Side-chain replacements in a minibinder against a nuclear transport factor 2 family protein

The target is a bacterial nuclear transport factor 2 family protein.

Target sequence: MDRREVWETYASAWKAEAVEDKRALFERALDPAAIYTDPLMQTRSWGELEGYMVQFHQQVPGGHFVTTWFHAHHDRSIARWDMRGADGGKLGEGISYGRYAPDGRLLEMTGFFETPGA

Starting binder sequence: QILGWLIVVQQIKLKQLVKKKAAKSKDPEEALEKGQKVLKEARKFMARFQKKYANSDDIAAAYKDLLDKFSELAAKVEAI

In silico complex, binder last:
Amino acid sequence: MDRREVWETYASAWKAEAVEDKRALFERALDPAAIYTDPLMQTRSWGELEGYMVQFHQQVPGGHFVTTWFHAHHDRSIARWDMRGADGGKLGEGISYGRYAPDGRLLEMTGFFETPGA
Amino acid sequence: QILGWLIVVQQIKLKQLVKKKAAKSKDPEEALEKGQKVLKEARKFMARFQKKYANSDDIAAAYKDLLDKFSELAAKVEAI
């Protein structure tokens, strides 16, 4: 898989509702030790990331992310994305950094988006 | 952060509402100024909200407080 395909496989895990579907996508796209970071949370395992994605759907039913711009070079990528709800309406936007292992799976996914105060 | 994703979505919706209200206003600068005051109120609420629920497991109460407050703030923006 090229960088875009790995990224989209990972991103689709946010949309998948069944945890077994999320896990199958992790096996394809993520290193077992992948670290996810955003302004709200950091996860250090697939179990933690899966749980965080479940919390996301509990708070934003049908929530998912659509890549609007993607560029990669060497072992890293930048993606711009829209967050969308179940009806396809835009709820937000952000930018994410990806770093890739030699086997092509993601080692690091770091999201940047606005949060109200801190 | 309790209900972090919901908070992000609510804040974005409120900012978008302020922009929309200002774009339709006969006095866009005044509308933006009033909208910024509502957004400041939202930030102050969020600081108190995080403190209030820092060690709480009552997610239903937190959910209600959050949505009630942002409904109130949206109404203030609509009244501009």

All structures and outcomes here are computed predictions rather than measurements, and real binding may differ.

1. Problem: Ile12, in the binder's first helix, rests against target Leu91 and Gly92. What does Ile12Tyr do? Solution: It brings a large predicted gain and becomes the current lead. Tyrosine keeps both contacts and adds target Lys90, probably because its broad ring covers more of this strand and the adjoining loop. Elsewhere, binder Gln1 meets target Leu40, and binder Met46 meets target Pro116.

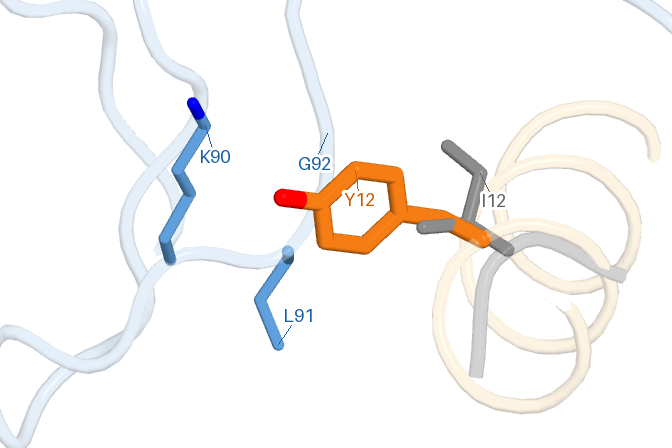
Ile12Tyr, with the old side chain gray, the new one orange, and target Lys90, Leu91 and Gly92 blue. Here and below, any dashes link polar atoms that lie close in one sampled model; a bond that most other predictions lack is treated as absent in the text.

2. Problem: Binder Tyr12 lies along target Lys90, Leu91 and Gly92. What happens when Tyr12Phe removes its hydroxyl? Solution: The prediction is about level, so tyrosine stays. Phenylalanine covers the same residues plus target Glu93, suggesting that the ring matters more than the hydroxyl.

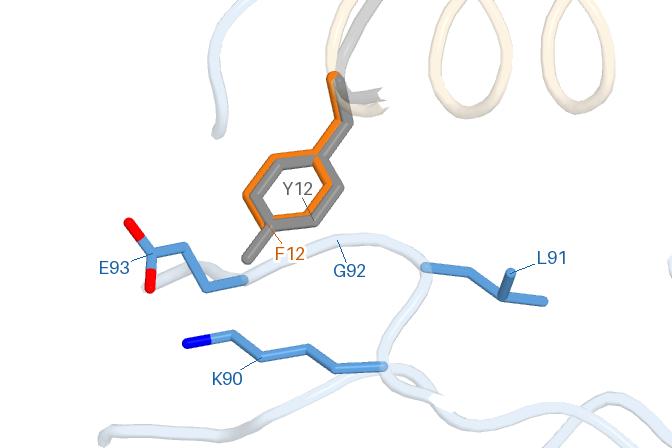
Tyr12Phe beside target Lys90, Leu91, Gly92 and Glu93.

3. Problem: Lys13, in the binder's first helix, grazes target Leu91. How does Lys13Val fare? Solution: It roughly ties with the current lead in the prediction and is not kept. Valine also only grazes that leucine, so the position seems peripheral.

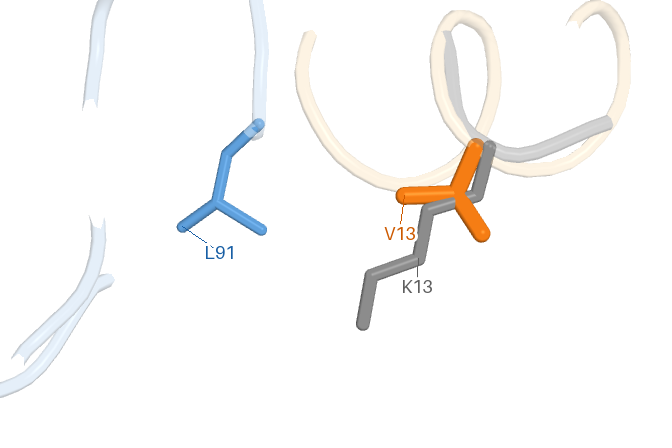
Lys13Val near target Leu91.

4. Problem: Val9, in the same binder helix, sits against target Met83 and Leu91. What follows from Val9Leu? Solution: The variant is a poorer predicted binder, and valine stays. Leucine keeps target Leu91 but trades Met83 for Val60. The shorter, beta-branched valine may fit this hydrophobic patch more closely.

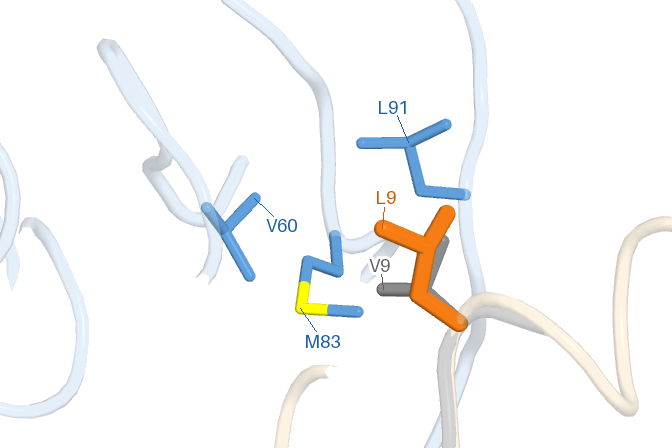
Val9Leu with target Val60, Met83 and Leu91.

5. Problem: Tyr63, in the binder's third helix, has no consistent contact with the target. Does Tyr63Leu matter? Solution: The prediction hardly moves, and the current lead stands. Leucine also finds no lasting partner, which probably explains the tie.

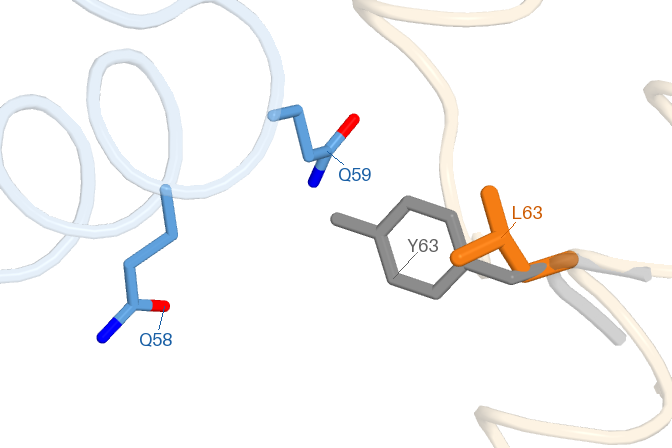
Tyr63Leu with target Gln58 and Gln59.

6. Problem: Arg43, in the binder's second helix, brushes target Pro116. What is the effect of Arg43Asn? Solution: There is no clear predicted gain or loss, so arginine remains. Asparagine only skims target Pro116 and Gly117, and the positive charge appears dispensable.

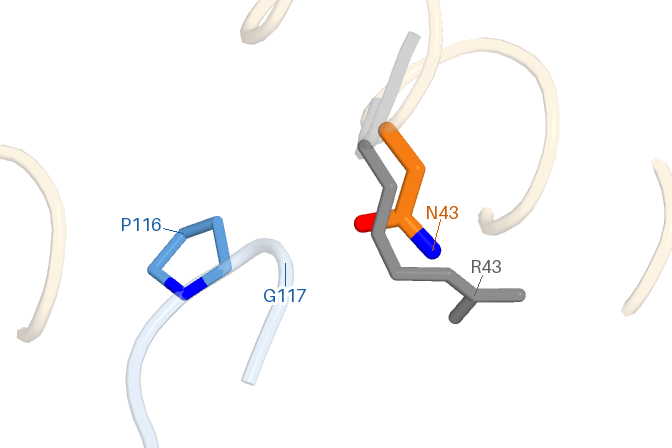
Arg43Asn near target Pro116 and Gly117.

7. Problem: Leu6, early in the binder's first helix, makes a backbone hydrogen bond to target Gln59. How does Leu6Gln compare? Solution: By the model, it is about equally likely to bind, and it is set aside. Glutamine keeps that bond and adds one to the backbone of target Gln59, while binder Leu3 loses its contact there. The new bond may do little more than replace one with water.

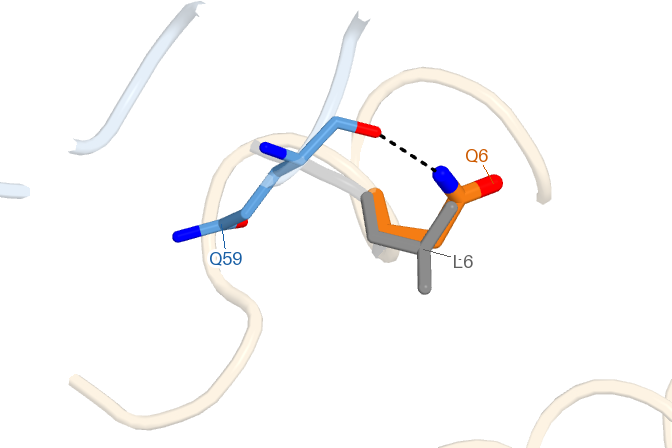
Leu6Gln beside target Gln59.

8. Problem: Binder Arg43 makes only glancing contact with target Pro116. What does Arg43Trp change? Solution: The variant comes out level in the prediction and is not carried forward. Tryptophan lies against target Glu114, Thr115, Pro116 and Gly117, so the contacts alone do not explain the tie.

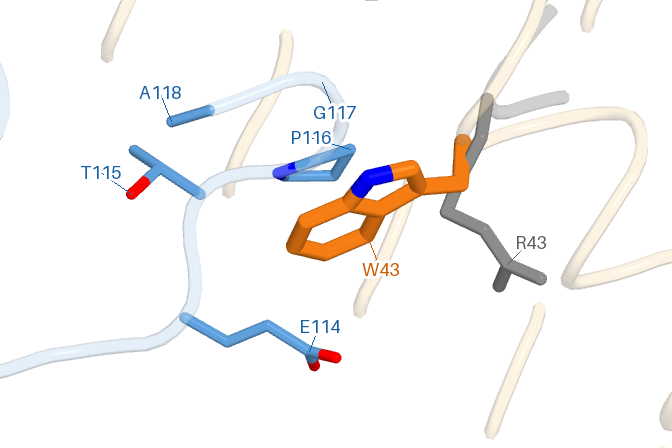
Arg43Trp with target Glu114, Thr115, Pro116, Gly117 and Ala118.

9. Problem: Binder Arg43 just reaches target Pro116, and binder Tyr63 has no stable partner. What do Arg43Val and Tyr63Phe do together? Solution: Predicted binding is essentially unchanged, and neither is kept. Binder Val43 makes no lasting contact, and binder Phe63 only brushes target Gln58. Both positions seem marginal in this design.

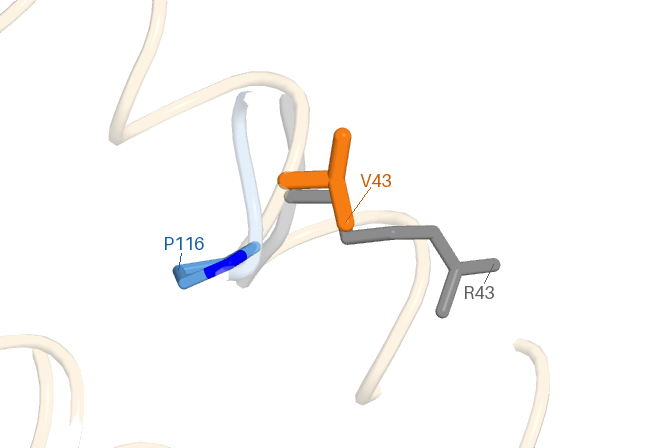
Arg43Val with target Pro116.

10. Problem: Gln11, in the binder's first helix, leans on target Pro116. How does Gln11Trp turn out? Solution: It comes out ahead in the prediction and joins Tyr12 in the current lead. Tryptophan contacts both Thr115 and Pro116 of the target, plausibly because a flat aromatic face suits a proline ring. Binder Val8, Tyr12 and Arg43 also settle against target Leu40, Glu93 and Pro116, respectively, while binder Gln1 loosens from target Leu40.

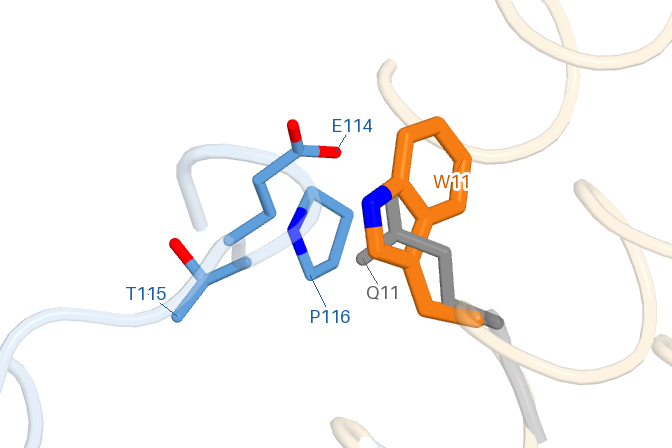
Gln11Trp beside target Glu114, Thr115 and Pro116.

11. Problem: Binder Arg43 now rests on target Pro116. What comes of Arg43Met? Solution: It is a comparable predicted binder, so arginine stays. Methionine touches the same proline, suggesting that either long side chain can supply this contact.

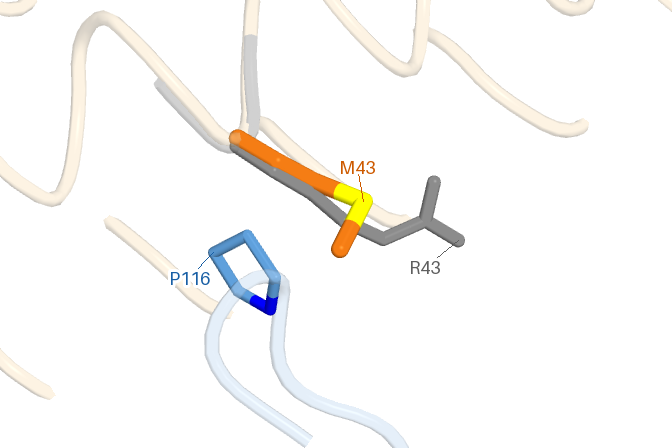
Arg43Met beside target Pro116.

12. Problem: Trp5, in the binder's first helix, sits among target Trp14, Leu40, Tyr52, Phe56, Gln59, Phe65, Met83 and Phe113, with a hydrogen bond to Tyr52 and a backbone bond to Gln59. Binder Tyr12 spans target Lys90 through Glu93. What results from Trp5Phe with Tyr12Trp? Solution: The pair about matches the current lead in the prediction and is not adopted. Binder Phe5 retains only target Trp14, Tyr52, Phe56 and Gln59, keeping the backbone bond but losing the hydrogen bond to Tyr52. Binder Trp12 gives up target Glu93, and binder Val9 loses target Met83. The thinner contacts do not explain the tie, and the two replacements cannot be judged separately.

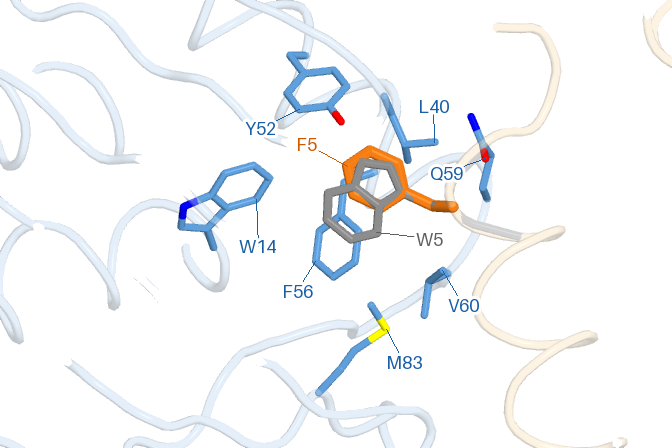
Trp5Phe among target Trp14, Leu40, Tyr52, Phe56, Gln59, Val60 and Met83.

13. Problem: Binder Tyr12 covers target Lys90 through Glu93. How does Tyr12Leu fare? Solution: The result is a predicted loss, and tyrosine remains. Leucine leaves that stretch and touches target Glu114 instead. Since isoleucine also trails tyrosine, this surface appears to prefer a ring to a branched aliphatic chain.

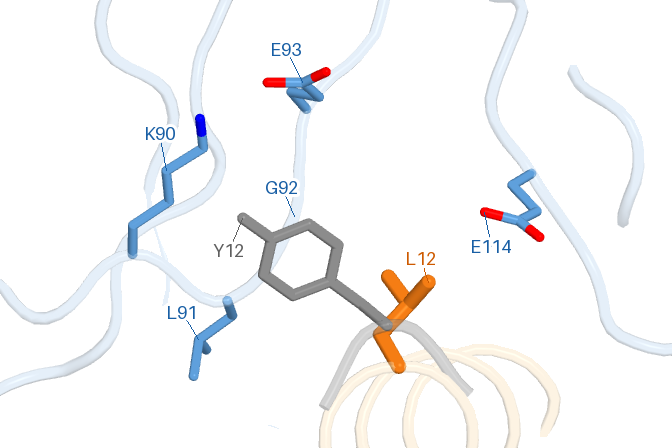
Tyr12Leu with target Lys90, Leu91, Gly92, Glu93 and Glu114.

14. Problem: Leu3, in the binder's opening loop, lies against target Gln59. What does Leu3Gln do? Solution: By the model, the variant is less likely to bind, so leucine stays. Glutamine holds no consistent contact, although binder Tyr63 now meets target Gln59. Lost nonpolar packing may contribute, but the same contact disappears without penalty in trial 7, so this explanation is incomplete.

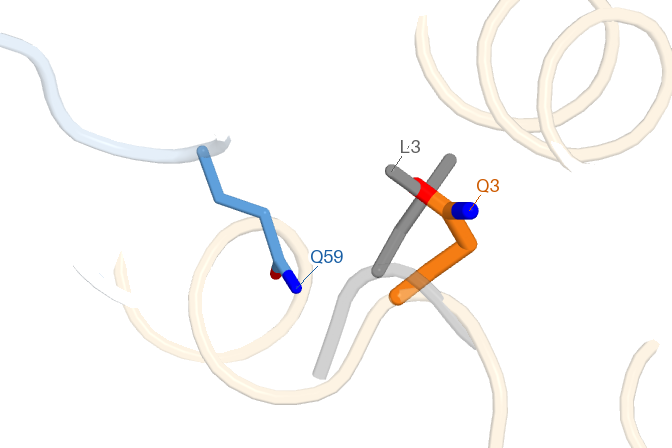
Leu3Gln with target Gln59.

15. Problem: Gln1, at the binder's tip, skims target Pro39 and Leu40, while Met46, in the binder's second helix, rests on target Pro116. What happens with Gln1Val and Met46Val together? Solution: The variant is a better predicted binder, and both replacements enter the current lead. Binder Val1 settles on target Leu40, binder Val46 keeps target Pro116, and binder Val9 adds target Val60. The hydrophobic pairing at the tip may help, but neither replacement is tested alone.

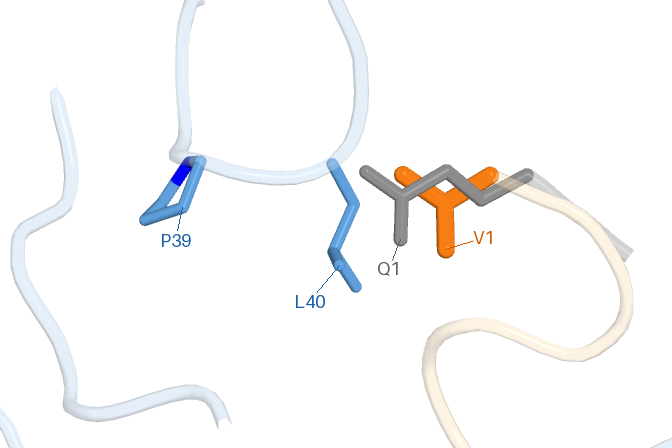
Gln1Val beside target Pro39 and Leu40.

16. Problem: Ile7, in the binder's first helix, touches target Pro116. Does Ile7Met make a difference? Solution: The prediction stays about even, and isoleucine is retained. Methionine meets the same proline, apparently offering equivalent nonpolar surface.

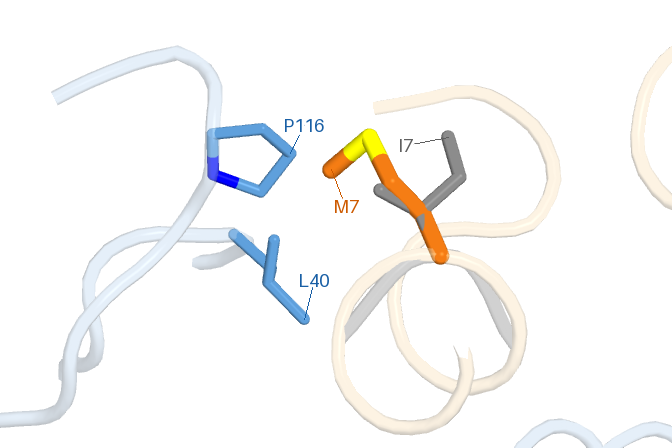
Ile7Met with target Leu40 and Pro116.

17. Problem: Binder Leu6 hydrogen bonds through its backbone to target Gln59. What is the effect of Leu6Val? Solution: It comes out neither ahead nor behind in the prediction, leaving the current lead in place. Valine keeps the bond and also rests against that glutamine, while binder Val9 loses target Val60 and binder Tyr63 loses a hydrogen bond to the backbone of target Gln58. As with Leu6Gln, the backbone seems to matter more than the side chain.

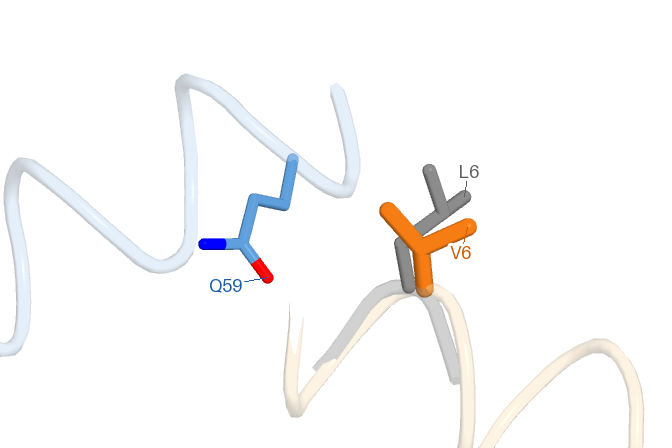
Leu6Val beside target Gln59.

The best design overall comes from trial 15 and carries Gln1Val, Gln11Trp, Ile12Tyr and Met46Val. It shows a large predicted gain over the start, and its interface is modelled with confidence.

Final binder sequence: VILGWLIVVQWYKLKQLVKKKAAKSKDPEEALEKGQKVLKEARKFVARFQKKYANSDDIAAAYKDLLDKFSELAAKVEAI

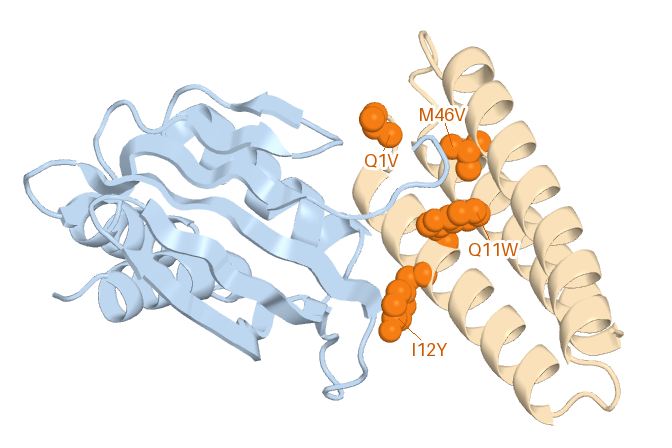
The whole final complex, with the target pale blue, the binder pale orange, and side chains that differ from the start as orange spheres.

The predictions favor an interface carried by the binder's first helix. They most clearly prefer an aromatic ring at binder position 12, tyrosine or phenylalanine, along target Lys90 through Glu93. They also favor tryptophan at position 11 against target Thr115 and Pro116, and a compact valine at position 9 against target Val60, Met83 and Leu91. Outside that helix, they favor binder Leu3 beside target Gln59 and, as a pair, valines at binder positions 1 and 46.

Binder Trp5 fills the target's largely aromatic pocket and hydrogen bonds to target Tyr52, though phenylalanine is tolerated there alongside Tyr12Trp. The best design also keeps backbone bonds from binder positions 4 through 6 to target Gln59, and a salt bridge from binder Lys15 to target Glu114, but no trial tests their removal.

By the model, the binder should avoid leucine or isoleucine at position 12, leucine at 9 and glutamine at 3. The replacements tried at binder positions 6, 7, 13, 43 and 63 make little predicted difference, even when they add contacts.